The target is a transglycosylase from Bacillales, possibly a single domain of it.

Target sequence: MINLVCNEGCGQEFILISYGTEIVKDDVERVGFSCPHCGKVYTAYYQNSVTKQLQEELAALQRKLRRGISAKQADSLDKRIRKTKRKLAAAMDDLRKEVEAG

Starting nanobody, numbered sequentially like the target: EVQLLESGGGLVQPGGSLRLSCAASGRTSLINAMGWFRQAPGKGREFVATINLITDATYYGDSVKGRFTISRDNSKNTAYLQMNSLRAEDTAVYYCAASPALFPPANEEEDYDYWGQGTQVTVSS

In silico complex, binder last:
């Protein structure tokens, strides 16, 4: 549970219990919440099939690195993790721009 | 194994500014967020700010919003906390922290696996 202030709406405090997910078009989901007092919508992020796959790939690579593999294998995973982070960042940014422009 | 090293703490007058730095070393690809917590004498740790290392999205605790700014330099694996308009109640030990959490924002102490040793910030006339 998180205490928040409705900064872009009514200014009242409220408790965020959990993020909600809403399909906004095709396979695109908006993850966020609404102020219970005034209904102002707050978007935390957007996701789709591509960003979800990249998130899962990133988590899997990071789990492998945490298991304590050899230094050479760890260096190879570090490179792949950094590349996956760049792909995820770009995919999320492109998706946000696309949704918010349309 | 990620190590965090804070710097930039010190004594400052009310209304003044300080900039804290936190350098991450080791297997930094394991972390997806970096943030700051603080602990005043006799209190628990309070969330101050966090930055998502994938999206650069930032989140702030209510008591510092508008006065503090978190940023990072990806090429140096370093996060910064610019503290402006400092008040006596900002006096605390400030801890850098790093988290494997990707989403939602990591704003709870238990979301952070790696911690620095802390740097003292004192705001006094």
């Amino acid at each position: 549970m998180i205490n928040l202030v409705c900064n872009e709406g009514c200014g009242q405090e409220f408790i965020l219990i959990s993020y909600g997910t809403e399909i906004v078009k095709d396979d695109v989901e908006r993850v966020g919440f609404s102020c219970p007092h005034c209904g102002k919508v707050y978007t935390a992020y957007y996701q789709n099939s591509v960003t979800k796959q990249l998130q899962e790939e990133l988590a899997a690579l990071q789990r492998k690195l945490r298991r304590g593999i050899s230094a050479k294998q760890a260096d190879s995973l570090d490179k792949r993790i950094r590349k996956t982070k760049r792909k995820l960042a770009a995919a999320m940014d492109d998706l946000r721009k696309e949704v918010e422009a349309g | 194994e990620v190590q965090l090293l804070e710097s930039g703490g010190g004594l400052v007058q009310p209304g003044g500014s300080l900039r804290l730095s936190c350098a991450a070393s080791g297997r930094t690809s394991l972390i997806n967020a970096m943030g700051w917590f603080r602990q005043a004498p006799g209190k628990g740790r309070e969330f101050v700010a966090t930055i998502n290392l994938i999206t650069d999205a930032t989140y702030y605790g209510d008591s510092v919003k508008g006065r503090f700014t978190i940023s990072r330099d990806n090429s140096k694996n370093t996060a910064y906390l610019q503290m402006n308009s400092l008040r006596a109640e900002d006096t605390a030990v400030y801890y850098c922290a790093a988290s494997p959490a990707l989403f939602p924002p990591a704003n709870e102490e238990e979301d952070y696996d790696y911690w620095g040793q802390g740097t003292q910030v004192t705001v006094s006339s």

All structures and binding effects described here are computed, and only experiments could confirm them.

In the nanobody, Asn32 of CDR1 hydrogen-bonds to the target's Gln62 and Lys85. In CDR2, Ile54 packs against target Lys85, Leu88 and Ala89, and Thr55 against Met92. Is p.Asn32Asp/p.Ile54Asp/p.Thr55Glu predicted to bind better than the starting design, our first baseline?

Prediction: No, far worse, and no reliable pose emerges. Burying carboxylates against a largely nonpolar helical surface is probably costly, though no single mutation can be blamed.

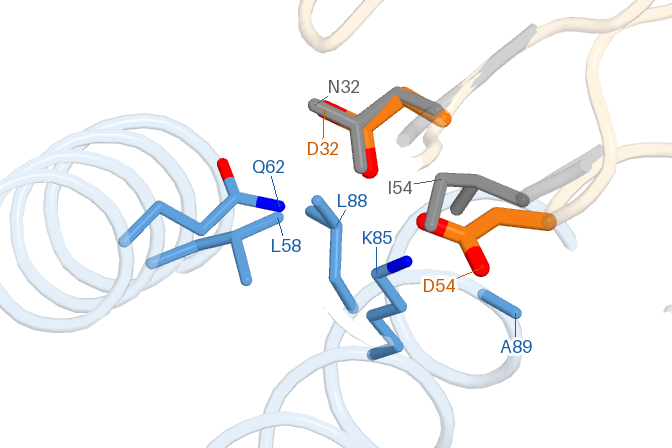
Mutations p.Asn32Asp/p.Ile54Asp laid onto the baseline pose near target Gln62, Lys85 and Leu88, with old side chains gray, new ones orange and target residues blue. These views use one predicted model apiece and draw its polar contacts as dashes; the discussion ignores those that don't recur across predictions.

Arg27, in CDR1, lies against target Leu65 and Ala74 and forms a salt bridge with Asp75. Is p.Arg27Thr a stronger or weaker binder in the model?

Prediction: Neither, about on par, so the baseline stays. Threonine keeps only the Leu65 contact, and binder Ile54 loses touch with Lys85. The salt bridge appears dispensable.

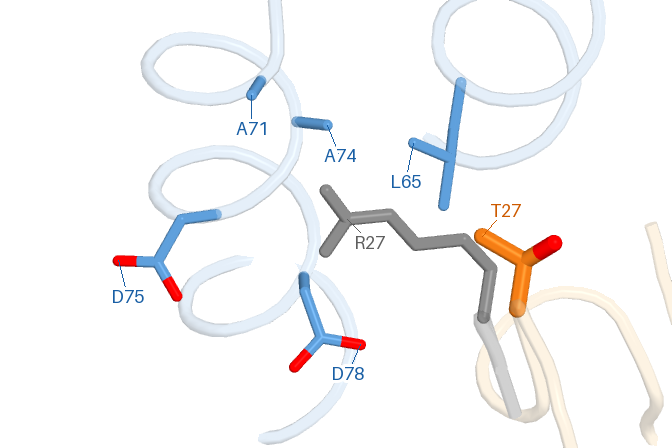
Mutation p.Arg27Thr with target Leu65, Ala74 and Asp75.

Leu102, in CDR3, rests on target Gln55. Would p.Leu102Ile be expected to disrupt binding?

Prediction: No, binding looks undisturbed, and the baseline is unchanged. Isoleucine meets Leu58 on the same helix instead, apparently an even trade for a side chain of similar size and character.

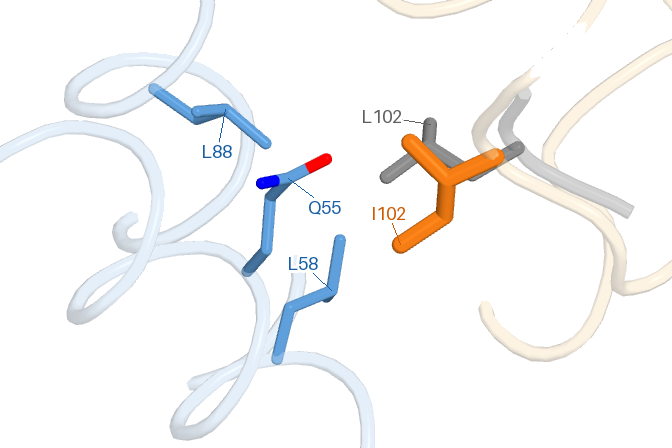
Mutation p.Leu102Ile with target Gln55 and Leu58.

Ser29, in CDR1, hydrogen-bonds through its backbone to target Gln62 and Lys85, also bonds to Asp78, and touches Ile81. Thr55 contacts Met92, while Phe103 of CDR3 packs against Tyr45, Gln55 and Met92. Is p.Ser29Pro/p.Thr55Gly/p.Phe103Gln predicted to be the better binder?

Prediction: No, much worse, without a trustworthy pose. Proline constrains the backbone and lacks an amide hydrogen, while the other mutations remove nonpolar surface near Met92. Any of these could contribute.

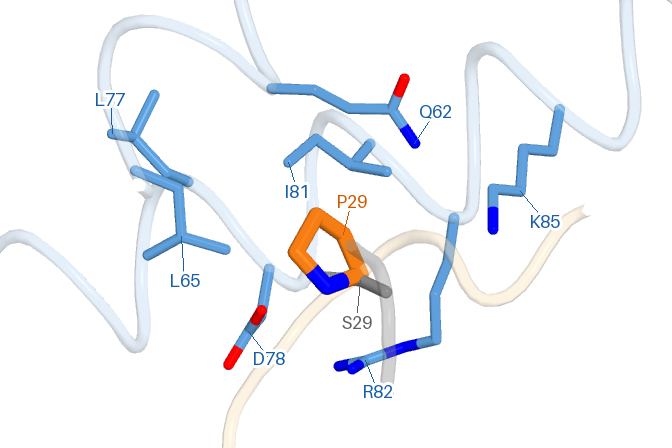
Mutation p.Ser29Pro laid onto the baseline pose near target Gln62, Asp78, Ile81 and Lys85.

Leu30, in CDR1, nestles against target Gln62, Leu65 and Arg66. Does p.Leu30Tyr give stronger or weaker predicted binding?

Prediction: Far weaker. Tyrosine hydrogen-bonds to Arg66 and lies against it, and its backbone bonds to Gln62, but the packing with Gln62 and Leu65 disappears. Leucine's nonpolar fit seems worth more than the added hydrogen bonds.

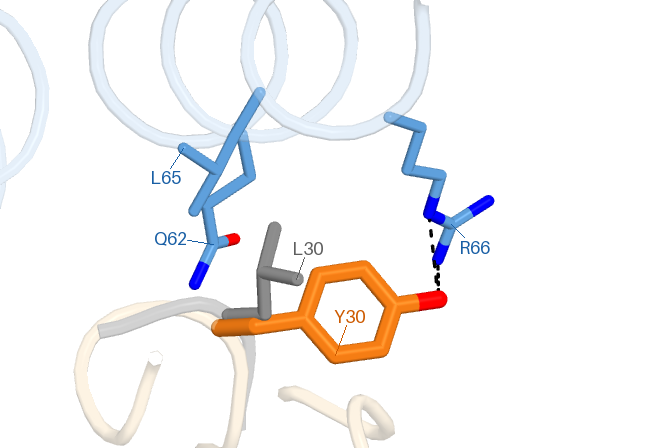
Mutation p.Leu30Tyr with target Gln62, Leu65 and Arg66.

Asn32 links target Gln62 and Lys85 through hydrogen bonds. Would p.Asn32Gln, which lengthens it by one carbon, disrupt binding in the model?

Prediction: Yes, severely. Glutamine still bonds to Lys85 but merely presses against Gln62, and new contacts from binder Thr28 and Ser29 to Arg82 do not compensate. The amide probably needs asparagine's shorter reach.

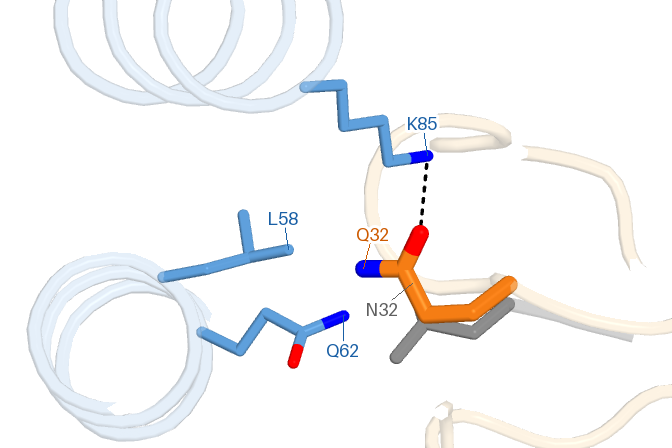
Mutation p.Asn32Gln with target Leu58, Gln62 and Lys85.

The variant p.Asn32Tyr places an aromatic ring at the same site beside target Gln62 and Lys85. Is it predicted to be the better binder?

Prediction: No, far worse. Tyrosine packs against Leu58, Gln62 and Lys85 but makes neither of asparagine's hydrogen bonds. Binder Leu30 leaves Arg66 and takes over Ser29's backbone bond to Gln62. Both larger residues lose position 32's bond to Gln62, suggesting that this site needs a small polar group.

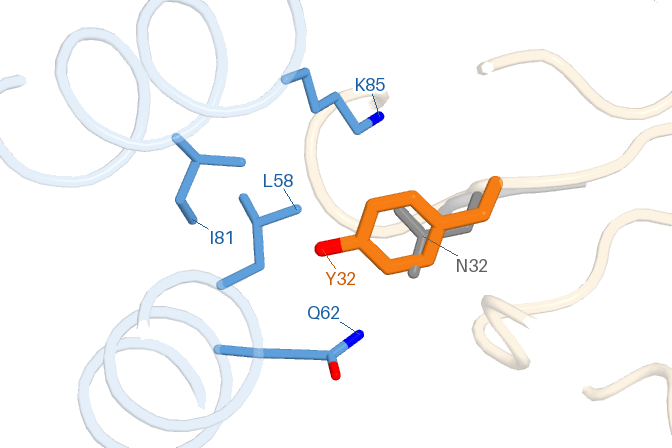
Mutation p.Asn32Tyr with target Leu58, Gln62 and Lys85.

Ser29 and Asn32 both bond to target Gln62 and Lys85, Ser29 also bonds to Asp78, and Phe103 contacts Tyr45, Gln55 and Met92. Is p.Ser29Asp/p.Asn32Leu/p.Phe103Arg computed to bind more strongly or more weakly?

Prediction: Much more weakly, and the model finds no dependable pose. Aspartate may repel Asp78, leucine's side chain cannot hydrogen-bond, and arginine brings charge to a largely nonpolar patch. Their effects cannot be separated.

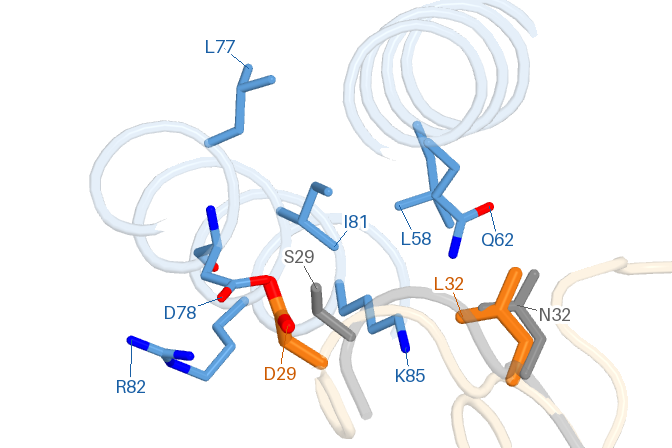
Mutations p.Ser29Asp/p.Asn32Leu laid onto the baseline pose near target Gln62, Asp78 and Lys85.

Pro100, in CDR3, only grazes target Arg66. Would p.Pro100Leu be expected to disrupt binding?

Prediction: No, it enhances binding and becomes the baseline. Leucine packs against Arg66, plausibly along the nonpolar stem of its side chain. Binder Thr28 and Ser29 gain contacts with Arg82, and Leu30 gains a backbone bond to Gln62, although Asn32 releases Lys85 and Pro104 leaves Tyr19.

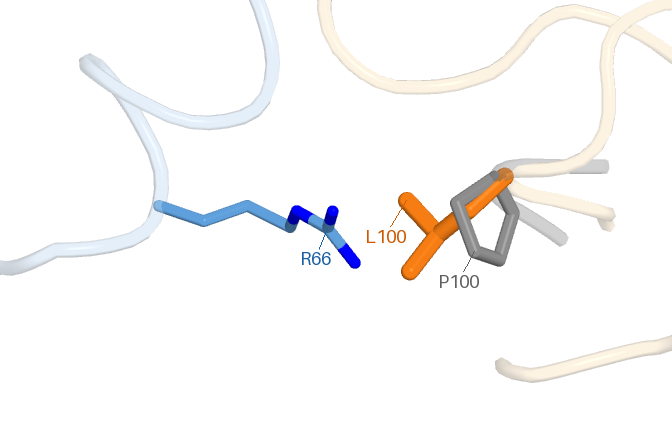
Mutation p.Pro100Leu with target Arg66.

Asn107, in CDR3, touches Ile2 on a target strand. Is p.Asn107Met predicted to be the better binder?

Prediction: Yes, and it is carried forward with Leu100. Methionine also contacts Ile2, and its flexible, nonpolar chain probably suits that neighbor better than an amide does. Binder Pro104 regains Tyr19 and Pro105 reaches Ala44, while Ser29 loses Arg82.

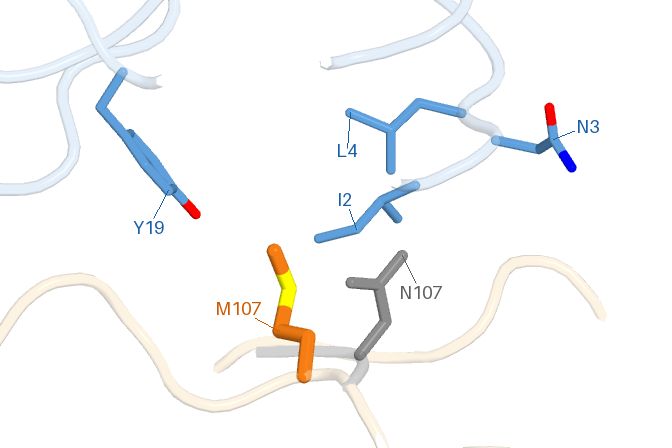
Mutation p.Asn107Met with target Ile2, Leu4 and Tyr19.

Phe103 sits among target Tyr45, Gln55 and Met92. Does p.Phe103Tyr strengthen or weaken modelled binding?

Prediction: It weakens it, so the baseline holds. The ring keeps Tyr45 and Met92 but loses Gln55. The added hydroxyl finds no hydrogen-bond partner on the target and may fit poorly in this setting.

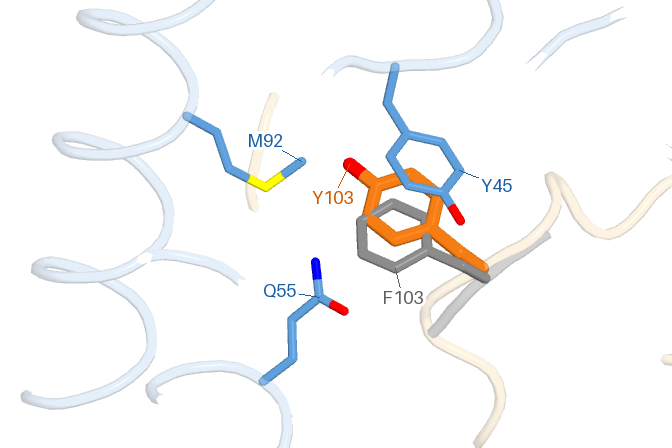
Mutation p.Phe103Tyr with target Tyr45, Gln55 and Met92.

Ser29 bonds to target Asp78, touches Ile81 and holds Gln62 and Lys85 through its backbone. Would p.Ser29Leu disrupt binding in the model?

Prediction: No, binding looks about the same, and the baseline keeps serine. Leucine preserves the backbone bonds and packs against Asp78, Ile81 and Arg82, while binder Arg27 gains a bond to Leu65's backbone. The main chain here seems to matter more than the hydroxyl.

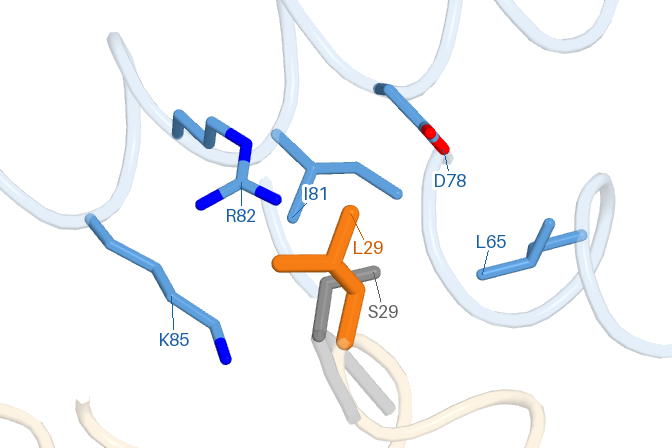
Mutation p.Ser29Leu with target Asp78, Ile81, Arg82 and Lys85.

Asn52, in CDR2, makes no consistent contact with the target. Is p.Asn52Phe predicted to be the better binder?

Prediction: No, worse. Phenylalanine finds no steady partner either, and binder Tyr59 loses its hydrogen bond to the backbone of target Ala44. The ring may be disturbing its neighbors without offering anything in return.

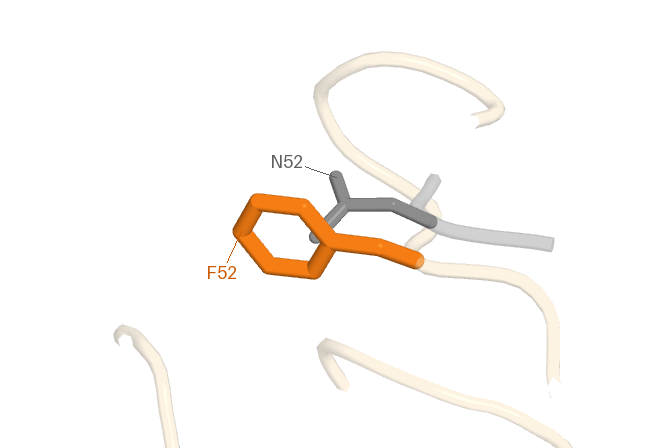
Mutation p.Asn52Phe, with no target residue close enough to be drawn.

In CDR3, Leu100 packs against target Arg66, Phe103 against Tyr45, Gln55 and Met92, and Pro104 against Tyr19. Is p.Leu100Thr/p.Phe103Leu/p.Pro104Ala expected to bind more strongly or more weakly?

Prediction: Neither, it roughly matches the baseline, which stays. Threonine hardly reaches Arg66, but leucine and alanine keep their predecessors' partners. New hydrogen bonds, from binder Asn32 to Lys85 and from Pro105's backbone to Tyr19, may offset the loss. In this combination, position 103 manages without a ring.

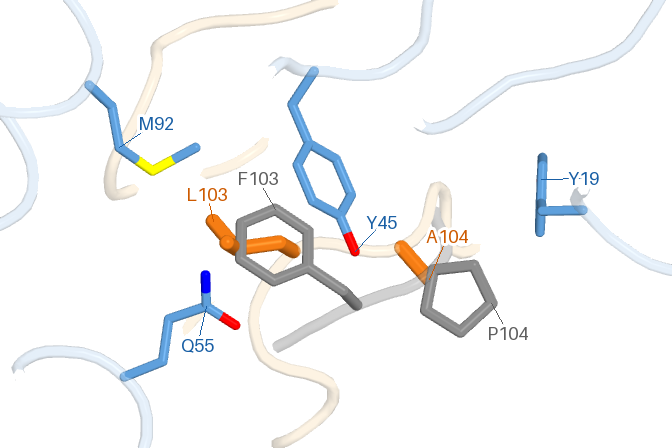
Mutations p.Phe103Leu/p.Pro104Ala with target Tyr19, Tyr45, Gln55 and Met92.

Glu108, in CDR3, hydrogen-bonds to the backbone of target Met1 and touches Ile2. Asn52 has no steady partner, and Phe103 contacts Tyr45, Gln55 and Met92. Would p.Asn52Phe/p.Phe103Tyr/p.Glu108Gly be expected to disrupt binding?

Prediction: No, it improves binding and becomes the baseline. Phe52 now packs against Tyr45, Tyr103 keeps only Gln55, and Gly108 scarcely brushes Ile2. In the binder framework, Phe47 gains Ile2 and Leu4 while Asp62 loses its packing on Val5; Arg27 also bonds to Leu65's backbone.

Each aromatic mutation was unfavorable alone, so context matters. Removing the glutamate may let the framework settle against the target strand, or the rings may accommodate each other, but no variant isolates p.Glu108Gly.

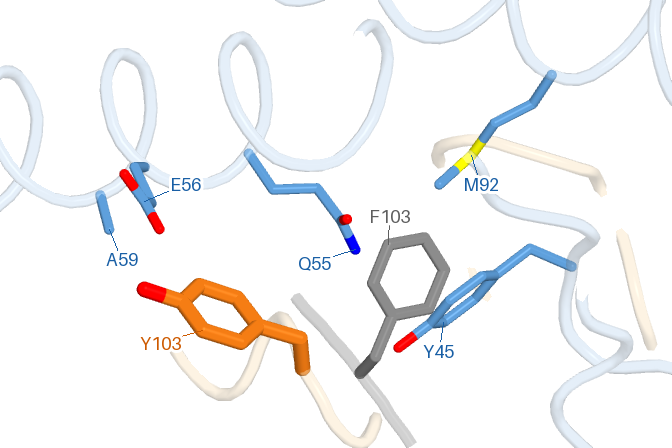
Mutation p.Phe103Tyr with target Tyr45, Gln55 and Met92.

Arg27 now lies against target Leu65 and hydrogen-bonds to its backbone. Is p.Arg27Phe predicted to be the better binder?

Prediction: No, far worse. Phenylalanine makes no lasting contact and the pose shifts. Binder Ser29 loses Ile81 and Phe47 loses Ile2 and Leu4, despite new hydrogen bonds from Asn32, Asp62 and Leu102. Threonine was tolerated on an earlier baseline and kept Leu65, so losing that contact or adding a rigid ring is a likelier cause than losing the charge.

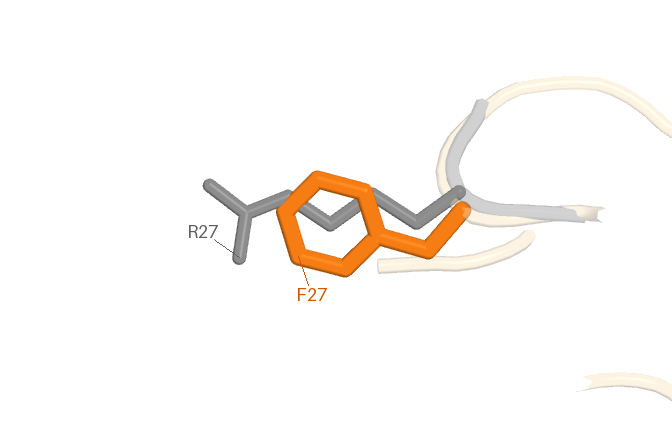
Mutation p.Arg27Phe, with the old binder laid onto the new pose and no target residue close enough to be drawn.

Ser29 retains its bonds to target Gln62, Asp78 and Lys85 and packs against Ile81 and Arg82. Is p.Ser29Tyr a stronger or weaker binder in the model?

Prediction: Weaker. The pose moves, and tyrosine lies against Leu65, keeping only the backbone bond to Lys85. Binder Arg27 loses its packing on Leu65, Ile31 its bond to Lys85 and Asn32 its bond to Gln62, though Asn32 regains Lys85 and CDR2 adds contacts. Leucine fitted earlier, so the ring is probably too bulky to leave CDR1 in place.

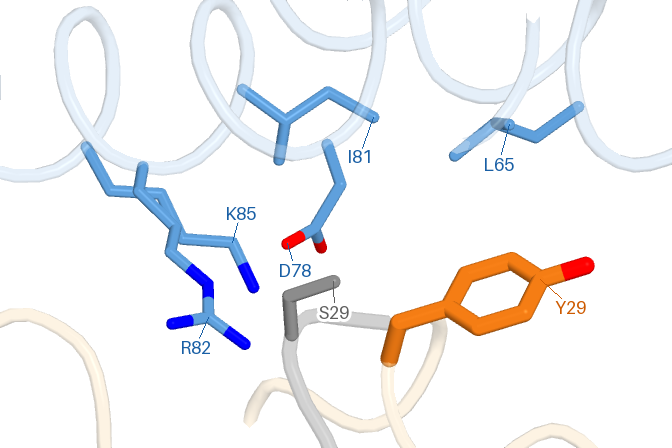
Mutation p.Ser29Tyr with target Leu65, Asp78, Ile81 and Lys85.

The best design overall is p.Asn52Phe/p.Pro100Leu/p.Phe103Tyr/p.Asn107Met/p.Glu108Gly, predicted to bind far better than the starting nanobody, with a confidently modelled interface.

Final sequence: EVQLLESGGGLVQPGGSLRLSCAASGRTSLINAMGWFRQAPGKGREFVATIFLITDATYYGDSVKGRFTISRDNSKNTAYLQMNSLRAEDTAVYYCAASLALYPPAMGEEDYDYWGQGTQVTVSS

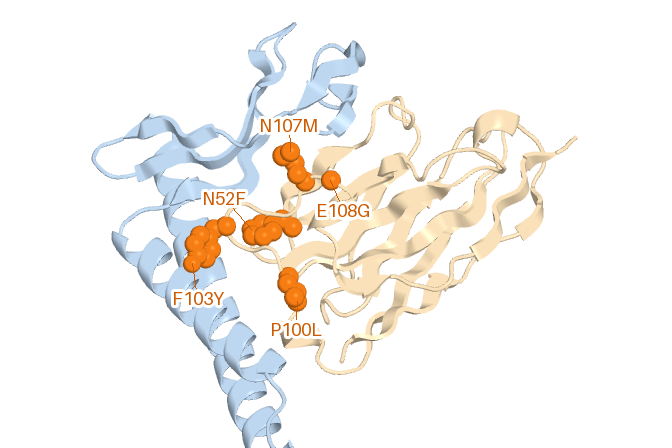
The whole final complex, with the target pale blue, the binder pale orange and side chains that differ from the start as orange spheres.

Against this target's helices, the predictions favor a closely fitted CDR1. The backbone of binder residues 29 to 31 bonds to target Gln62 and Lys85, with serine or leucine tolerated at 29. Position 30 suits leucine against Leu65, position 32 suits asparagine's short amide at Gln62, and position 27 appears to need contact with Leu65. Ile54 covers Leu88 and Ala89, while Leu100 packs against Arg66.

Around the target's strands and adjoining loop, the predictions favor nonpolar and aromatic surface. Binder Met107 ends up against Leu16 through Tyr19, Pro104 and Pro105 meet Tyr19, and Tyr59 contacts Phe33, Tyr42 and Ala44. The framework contributes too, through Phe47 on Ile2 and Leu4 and backbone bonds from Tyr60 and Asp62 to Val5 and Asn3. Phe52 and Tyr103 are favored only in the combination that includes Gly108.

The predictions argue against aromatic rings at binder positions 27, 29 and 30, larger side chains at 32, and combinations that put charge onto the nonpolar surface around target Leu88 and Met92.